# Computational notebook: a two-helix minibinder against a ribbon-helix-helix domain protein

The target is a ribbon-helix-helix domain-containing protein from Rhodocyclales.

Target sequence: MCEYFVKADPIQYEQRTRTIRIHGVLTSIRLENMVWDILAEMAEEEQCTTNHLVVTFHDEILAHRGEVPNFASFLRVTCMRYLRRKLIAAERALPNAPSPALPASASKIVAMATRP

Starting binder, the first parent: DLKEEKKKEFLRLLLRILNPYLEFFEQMFQDMFDNLPGLSDEENEKISSILMKEMAKYVKLIDKVLKKLAKFLSKDDDDEDDDDEEEEEEEED

A model of the two together, with the target as the first chain:
């Protein structure tokens, strides 16, 4: 990996604990600043607060699984899905997206990432 | 213009190449949430932090690509000689 071109800002992956009231119970959640920022962006898109969005996710998991295991990990997954959705939307914003065959150099890049 | 269409095509292909990396990270975080490796909570958090650090590098790269694309597309209507590349490169670091 070429560190000269891709160097993450350390503050993005520093963890911060935030206390959120979930149905009257103060719950401490420790997540990376990047995750909190993405949750805030998702909440803005849904026209609600970050706290409200987090409570909604908590209730959805509880309803589907009967318990809320590893909630921080769920929030990370959810943020990754959101980022991927935004990337796909950006790609589709380009007019008349073609269906070209992938170039040989793209295949080589993938092979480099998966070296035996 | 032919040159311009080739640049748009290249940027489209670049976005399509970057998408599998986010898909890979999504799957990794999903597996960590499901605890398929059977890790302790402490081990899970430690590995998740490492994965988040690596993923942040790709998000920053994707952001740089999208900014260059947006700037290139807005220059479609304007003269190409009008940008300050030095400021843009400093902002990206």
């Amino acid at each position: 990996m070429c560190e000269y071109f891709v160097k993450a800002d350390p503050i993005q992956y520093e963890q911060r604990t935030r206390t959120i009231r979930i149905h009257g119970v103060l719950t401490s959640i420790r997540l990376e600043n990047m995750v909190w920022d993405i949750l805030a962006e998702m909440a803005e898109e849904e026209q609600c607060t970050t706290n409200h969005l987090v409570v909604t996710f908590h209730d959805e998991i509880l309803a589907h699984r009967g318990e809320v295991p590893n909630f921080a990990s769920f929030l990370r997954v959810t943020c990754m899905r959101y980022l991927r959705r935004k990337l796909i939307a950006a790609e589709r914003a380009l007019p008349n997206a073609p269906s070209p065959a992938l170039p040989a150099s793209a295949s080589k890049i993938v092979a480099m990432a998966t070296r035996p | 213009d032919l040159k311009e269409e080739k640049k748009k095509e290249f940027l489209r292909l670049l976005l399509r190449i970057l998408n599998p990396y986010l898909e890979f990270f999504e799957q990794m975080f999903q597996d960590m949430f499901d605890n398929l490796p059977g890790l302790s909570d402490e081990e899970n958090e430690k590995i998740s932090s490492i994965l988040m650090k690596e993923m942040a590098k790709y998000v920053k790269l994707i952001d740089k690509v999208l900014k260059k694309l947006a700037k290139f597309l807005s220059k479609d209507d304007d003269d190409e000689d009008d940008d300050d590349e030095e400021e843009e490169e400093e902002e990206e670091d």

Every structure and every affinity outcome below is a computer prediction, not a laboratory measurement.

## Glu26 to Tyr, Phe29 to Thr

This double mutant is expected to reduce affinity strongly, so the parent stays. Both edits sit on binder helix 1. In the parent, Glu26 forms salt bridges with target Arg81 and Arg84, while Phe29 lies against target Arg76, Val77 and Met80. The mutant has no reliable modelled placement, so its new contacts are unknown. A likely reason is that Tyr lacks the negative charge and Thr the bulk that these neighbours meet in the parent.

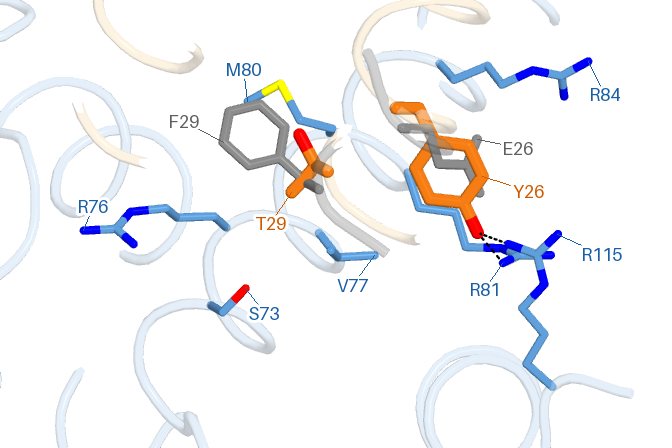
Binder edits Glu26 to Tyr and Phe29 to Thr near target Arg76, Val77, Met80, Arg81 and Arg84, with the old side chains in gray, the new ones in orange and the target's residues in blue. Throughout, dashed lines are the polar contacts of just the one model drawn; a bond that most other predictions lack is treated as absent in the text.

## Glu9 to Thr, Arg16 to Phe, Met52 to Gln

The modelled interface deteriorates badly with these three edits, and the parent is kept. Glu9, on helix 1, has no steady contact to lose. Arg16, on the same helix, pairs with target Glu91, and Met52 on helix 2 covers target Glu32, Val35, Arg76 and Met80. Where the new side chains go cannot be read with confidence. Phe cannot replace the positive charge facing Glu91, which may contribute, but the three edits are not separated.

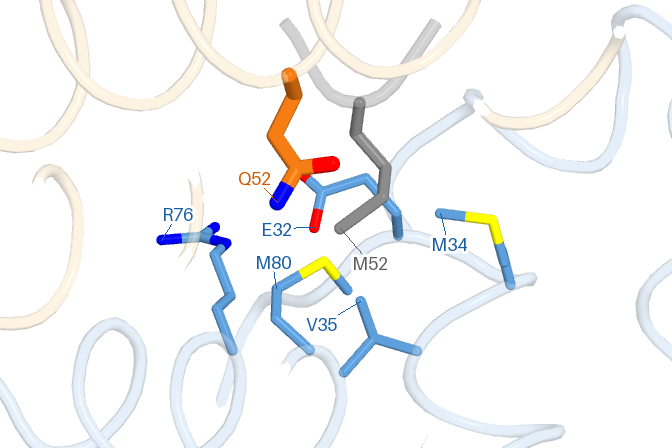
Binder edit Met52 to Gln beside target Glu32, Val35, Arg76 and Met80.

## Glu26 to Gln, Gln30 to Val, Tyr58 to Trp

Affinity is again expected to fall sharply, and the parent does not change. Glu26 has its salt bridges to target Arg81 and Arg84. One turn along helix 1, Gln30 rests on target Val77 and hydrogen-bonds to Arg81. Tyr58, on helix 2, has no steady target contact. The mutant's pose is too uncertain to show what replaces these interactions. Gln is close to Glu in size but neutral, so lost charge at position 26 is a plausible part of the cause.

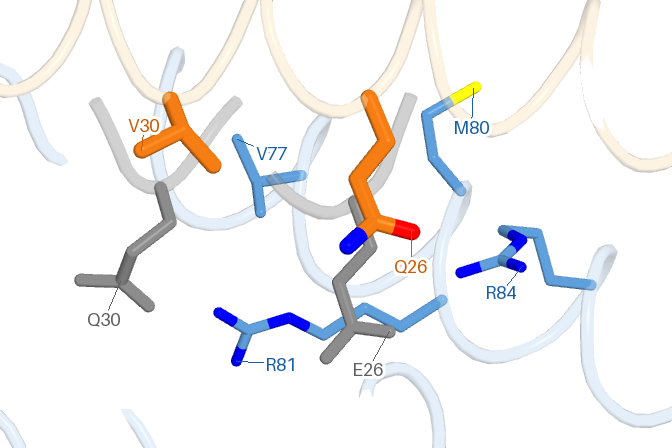
Binder edits Glu26 to Gln and Gln30 to Val near target Val77, Met80, Arg81 and Arg84.

## Arg12 to Tyr, Glu26 to Met, Lys60 to Gln

This mutant is expected to reduce affinity, so none of its edits is carried forward. Here the new contacts are visible. On helix 1, Tyr12 touches target Glu91, Leu94 and Ala97 but gives up Arg12's hydrogen bond to the backbone of Pro95. Met26 still covers target Met80, Arg81 and Arg84, without the salt bridges. On helix 2, Gln60 exchanges contact with target Ala8 for a hydrogen bond to the backbone of Asp9. The binder also shifts, and Phe29 loses Met80 while Met55 loses Met34. Met26 keeps the contact but not the charge, which probably hurts beside two arginines.

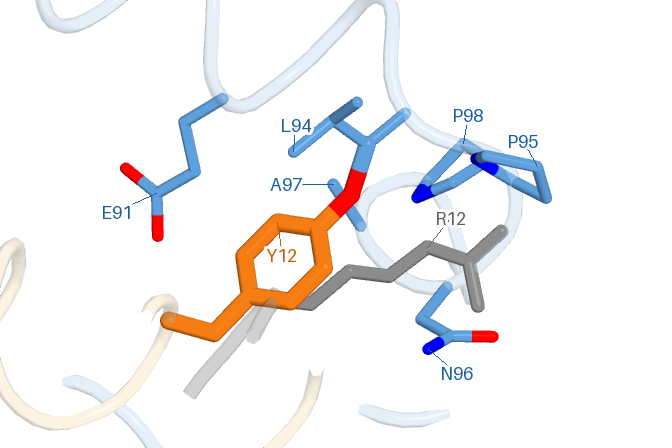
Binder edit Arg12 to Tyr near target Glu91, Leu94, Pro95 and Ala97.

## Phe29 to His, Lys53 to Tyr

The modelled interface deteriorates greatly, and the parent stands. Phe29 is the helix 1 side chain set against target Arg76, Val77 and Met80; Lys53, on helix 2, lies against target Tyr13. No trustworthy arrangement is predicted for either replacement. His is smaller and more polar than Phe, probably a poorer partner for Val77 and Met80, though the Lys53 edit may share the blame.

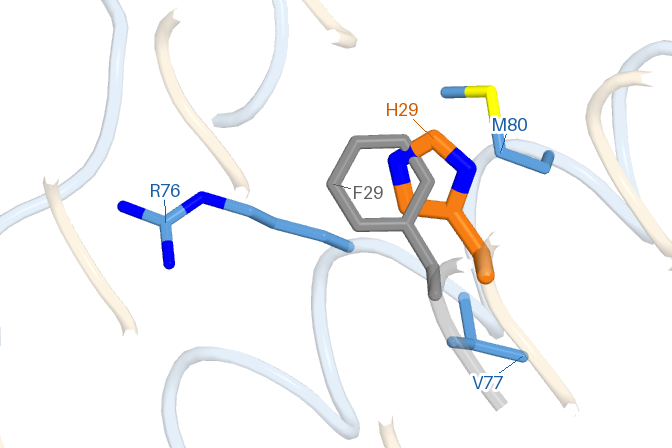
Binder edit Phe29 to His beside target Arg76, Val77 and Met80.

## Glu26 to Asp, Phe33 to Tyr

The pair is expected to reduce affinity, and the parent is retained. Glu26 holds target Arg81 and Arg84. Phe33, further along helix 1, sits among target Arg65, Asn70, Ser73 and Phe74, and its backbone hydrogen-bonds to Ser73. The mutant's contacts cannot be assigned reliably. Asp keeps the negative charge on a shorter side chain, so reach may matter at position 26; the effect of Tyr33 remains unresolved.

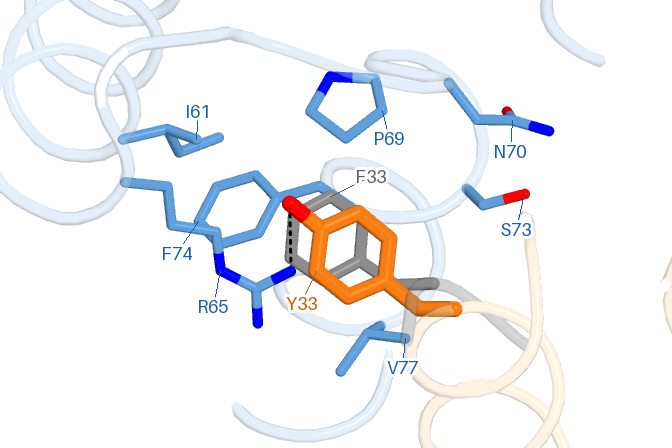
Binder edit Phe33 to Tyr near target Arg65, Asn70, Ser73 and Phe74.

## Ile17 to Glu, Asn19 to Trp, Ser49 to Arg

Predicted affinity drops with this triple mutant, which is set aside. On helix 1, Ile17 has no steady target contact, whereas Asn19 hydrogen-bonds to target Arg84 and lies on Leu87. Ser49, on helix 2, only grazes target Glu32. The new positions are not confidently modelled. Trp is far bulkier than Asn and may not fit in the same space, but the other edits could also contribute.

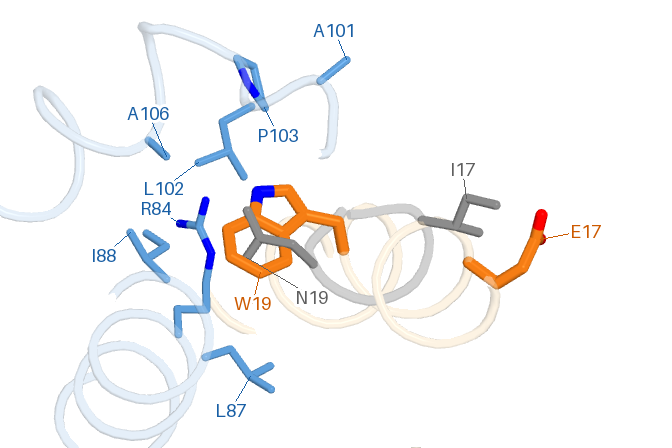
Binder edits Asn19 to Trp and Ile17 to Glu near target Arg84, Leu87 and Ile88.

## Glu23 to Ile, Phe29 to Trp, Leu61 to Val

A large loss of affinity is expected, leaving the parent in place. Glu23, on helix 1, forms a salt bridge with target Arg84, and Phe29 keeps its place on target Arg76, Val77 and Met80. Leu61, on helix 2, makes no steady contact. The replacements have no dependable pose. Ile cannot pair with Arg84, which is one probable cost; whether Trp29 is also too large cannot be told from this combination.

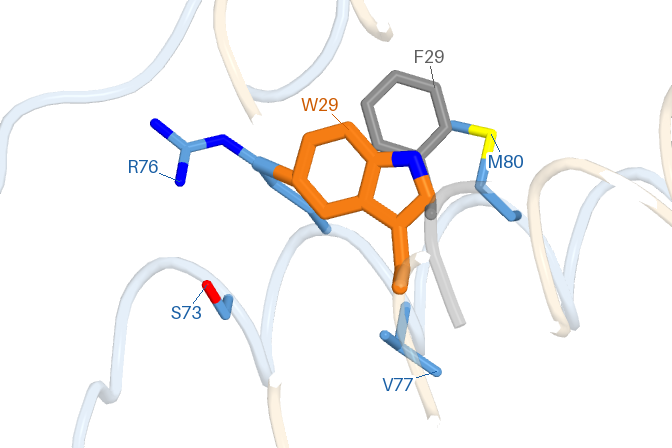
Binder edit Phe29 to Trp near target Arg76, Val77 and Met80.

## Glu23 to Arg, Tyr58 to Glu

Affinity is expected to decrease here too, and the parent is unchanged. The binder's Arg23 still lies against target Arg84, but the former salt bridge becomes a meeting of two positive charges. Their repulsion is a likely reason for the loss. Position 58 makes no steady contact before or after its edit. Elsewhere on helix 2, Ser49 gains a hydrogen bond to target Glu32, evidently without enough benefit to compensate.

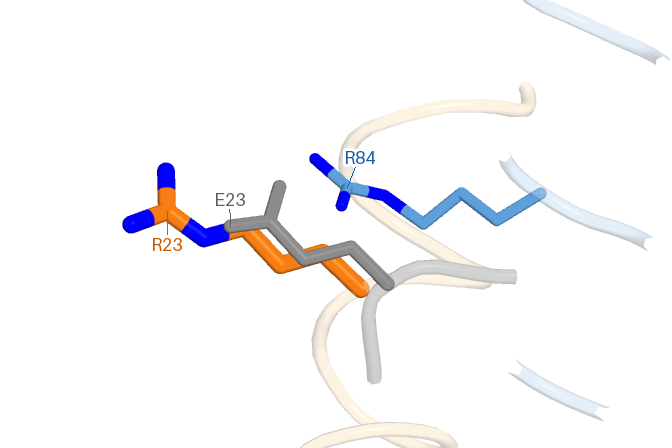
Binder edit Glu23 to Arg facing target Arg84.

## Gln30 to Met, Phe33 to Ala

This mutant is expected to leave affinity about the same, and the parent is kept. Met30 stays on target Val77 but loses the hydrogen bond to Arg81. Ala33 still touches target Ser73 and Phe74, while contact with Arg65 and Asn70 and the backbone hydrogen bond to Ser73 disappear. Phe29 also loses Val77 and Met80, and Ser48 loses Arg76. The contacts alone do not explain why so many losses cost so little.

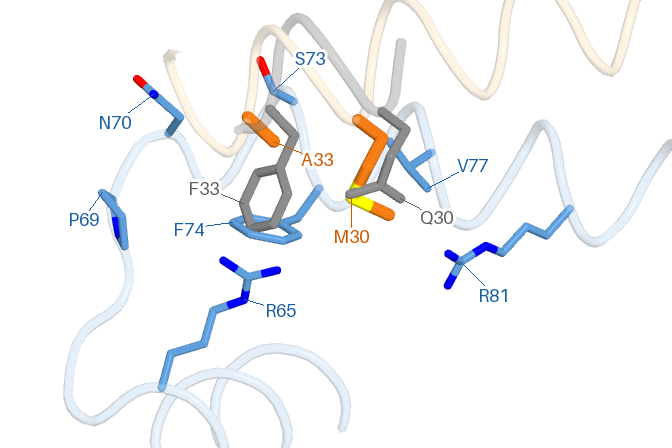
Binder edits Phe33 to Ala and Gln30 to Met near target Arg65, Asn70, Ser73, Phe74, Val77 and Arg81.

## Asp34 to Glu, Ser48 to Tyr, Lys60 to Gln

The modelled interface deteriorates, and these edits go no further. Asp34, towards the end of helix 1, forms a salt bridge with target Arg65. On helix 2, Ser48 lies on target Arg76 and Lys60 on target Ala8. The mutant's contacts are not resolved. Glu34 retains the charge, so the much larger Tyr48 may be harder to accommodate, but nothing here isolates it.

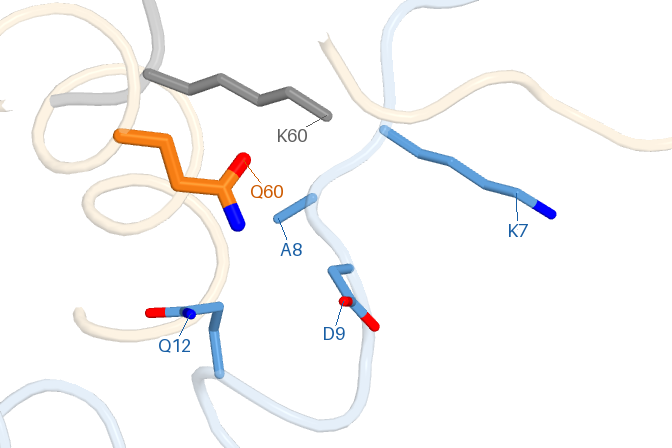
Binder edit Lys60 to Gln near target Ala8 and Asp9.

## Arg12 to Leu, Met32 to Gly, Leu61 to Met

Affinity is expected to fall heavily, and the parent remains. Arg12, on helix 1, touches target Leu94 and hydrogen-bonds to the backbone of Pro95. Met32 barely reaches target Asn70 and Ser73, and Leu61 has no steady contact. No confident placement emerges for the mutant. Leu12 cannot make the side-chain hydrogen bond that Arg12 makes, a possible but unisolated reason.

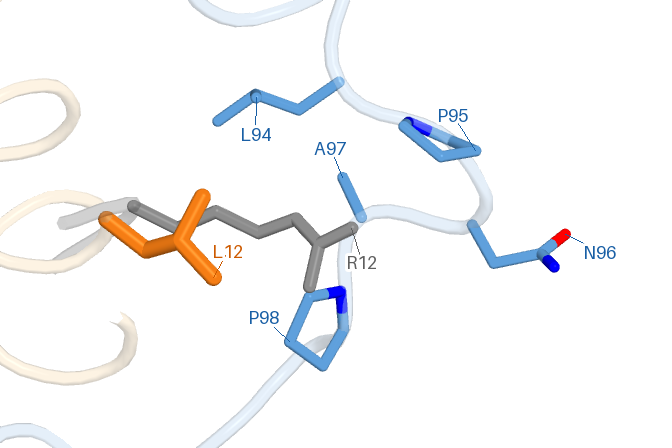
Binder edit Arg12 to Leu near target Leu94 and Pro95, with the variant laid onto the earlier design's pose.

## Glu23 to Pro, Leu69 to Phe

This double mutant is expected to reduce affinity greatly, so the parent holds. Glu23 pairs with target Arg84 from helix 1, and Leu69 touches target Leu94 from helix 2. The model does not settle on a clear interface for the new residues. Pro is uncharged and tends to disrupt a helix when placed within one, which probably makes position 23 a poor site for it.

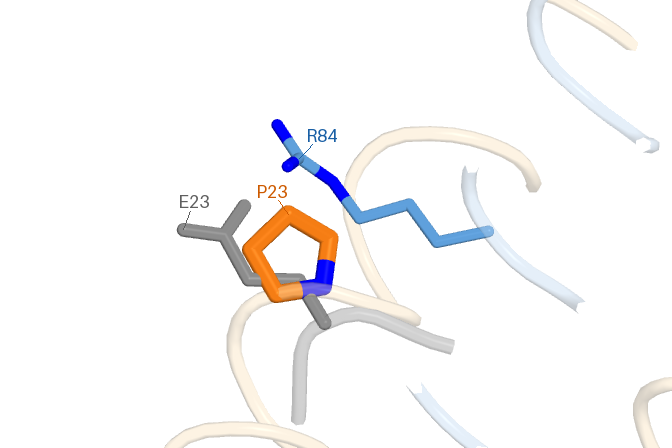
Binder edit Glu23 to Pro near target Arg84.

## Lys8 to Glu, Lys57 to Pro, Asp63 to Arg

These edits together are expected to enhance affinity greatly, and all three are carried into a new parent. None of the original residues has a steady target contact. On helix 2, Arg63 now forms a salt bridge with target Glu41, and Pro57 touches target Val6 and Ala8; Glu8, on helix 1, remains without contact. The pose shifts, giving Arg12 a hydrogen bond to the backbone of Ala90 and bringing Arg16 onto Leu94 and Val59 onto Leu83. Contacts from Leu15 to Glu91, Met52 to Met80 and Met55 to Met34 are lost. Opposite charges at Arg63 and Glu41 offer a plausible reason, but the gain belongs to the trio.

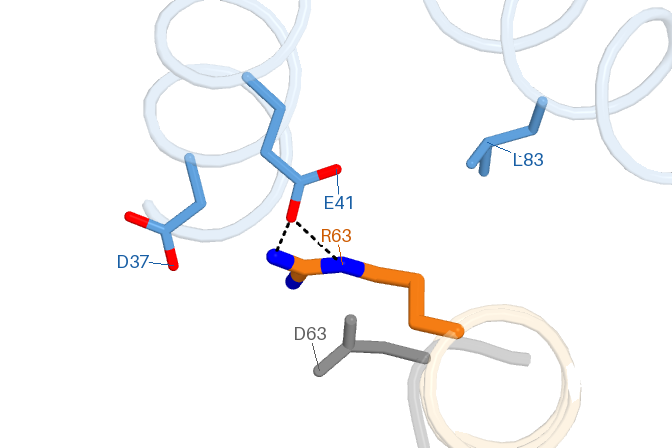
Binder edit Asp63 to Arg near target Asp37, Glu41 and Leu83, with the old binder laid onto the new pose.

## Met32 to Lys, Lys53 to Glu, Ala56 to Gly

Against the new parent, the modelled interface deteriorates severely, and the edits are dropped. Met32, on helix 1, only skims target Asn70 and Ser73. On helix 2, Lys53 lies on target Tyr13 and Ala56 on target Met34. The mutant's arrangement is uncertain. Gly generally makes a helix more flexible than Ala does, so position 56 may be involved, but the contacts do not identify the main cause.

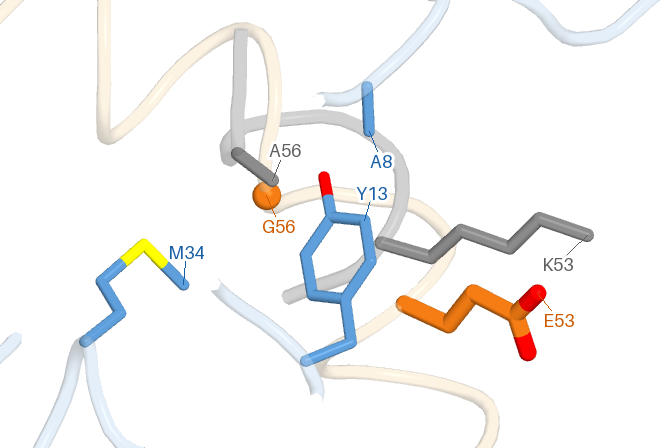
Binder edits Ala56 to Gly and Lys53 to Glu near target Tyr13 and Met34.

## Leu15 to Gln, Asn44 to His, Ile62 to Val

A large reduction in affinity is expected, so the parent is retained. On helix 1, Gln15 still touches target Leu87 and adds Glu91. On helix 2, His44 loses Asn44's hydrogen bond to target Ser73, and Val62 has only slight contact with Leu83 and Leu87. Some contacts appear elsewhere, including Arg63 with target Asp37, while Arg12 loses the backbone of Ala90. Greater polarity at 15 and smaller size at 62 may both weaken the nonpolar packing around Leu87.

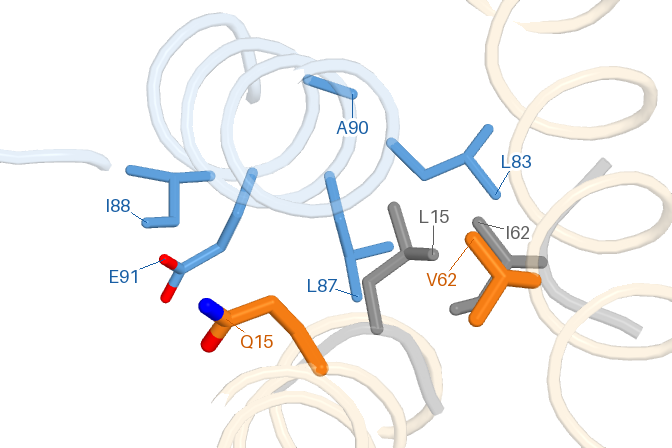
Binder edits Leu15 to Gln and Ile62 to Val near target Leu83, Leu87 and Glu91.

## Asn19 to Arg, Val59 to Leu

This mutant is expected to enhance affinity, and both edits join the parent. On helix 1, Asn19 touches target Leu87; Arg19 keeps that contact, adds Ile88 and forms a salt bridge with Glu91. On helix 2, Leu59 stays on target Met34 and exchanges Leu83 for Met80. Arg12 and Arg16 lose Leu94, and Met52 loses Met34. The new opposite-charge pair at Glu91 is a likely contributor, although the two edits are not tested apart.

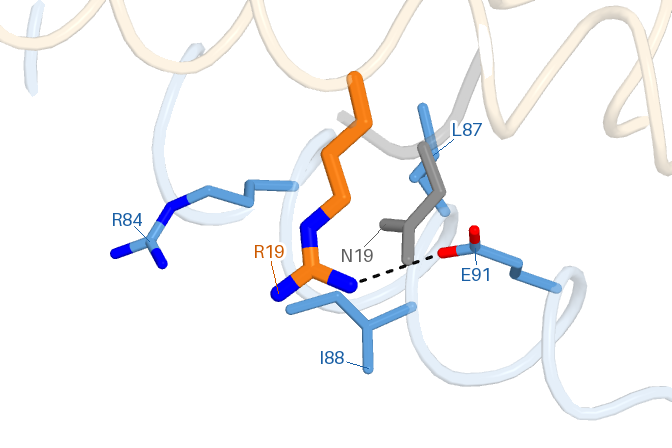
Binder edit Asn19 to Arg near target Arg84, Leu87, Ile88 and Glu91.

## The best design

The last mutant is the overall best, with a predicted affinity far above that of the starting binder. It carries Lys8 to Glu, Asn19 to Arg, Lys57 to Pro, Val59 to Leu and Asp63 to Arg.

Final binder sequence: DLKEEKKEEFLRLLLRILRPYLEFFEQMFQDMFDNLPGLSDEENEKISSILMKEMAPYLKLIRKVLKKLAKFLSKDDDDEDDDDEEEEEEEED

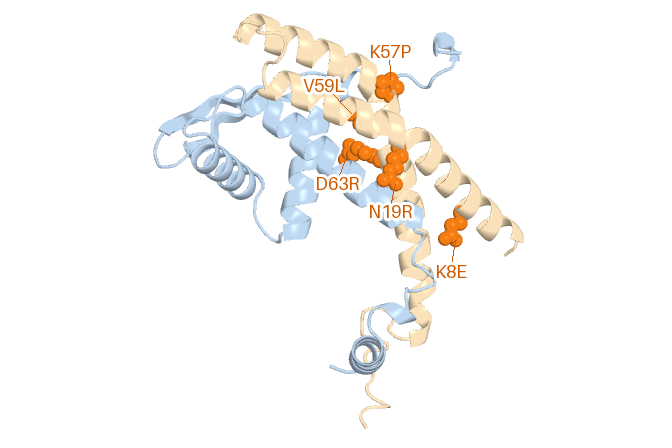
The whole final complex, with the target in pale blue, the binder in pale orange and the side chains that differ from the start as orange spheres.

## What this target wants from a binder

The predictions favor a helix 1 that matches charge to charge. Glu23 and Glu26 face target Arg81 and Arg84, and every replacement tried at either position accompanies a predicted loss. Position 26 seems to want a negative charge with Glu's reach, and position 23 should avoid positive charge and Pro. Arg16 and Arg19 suit target Glu91, while Asp34 suits Arg65.

Between the charges, nonpolar side chains are favored. Leu15 and Leu22 meet the surface around target Leu87, and Phe29 fits beside Val77 and Met80; Thr, His and Trp at 29 all occur in much weaker predicted designs, always with other edits. Positions 30 and 33 look more forgiving, since Met30 with Ala33 is nearly neutral, though other combinations there do worse.

On helix 2, Met52 and Leu59 supply nonpolar contact, and Arg63 answers target Glu41. Keeping Lys53 and Ala56 near target Tyr13 is the cautious choice. The advice on single positions stays tentative because every mutant combines edits.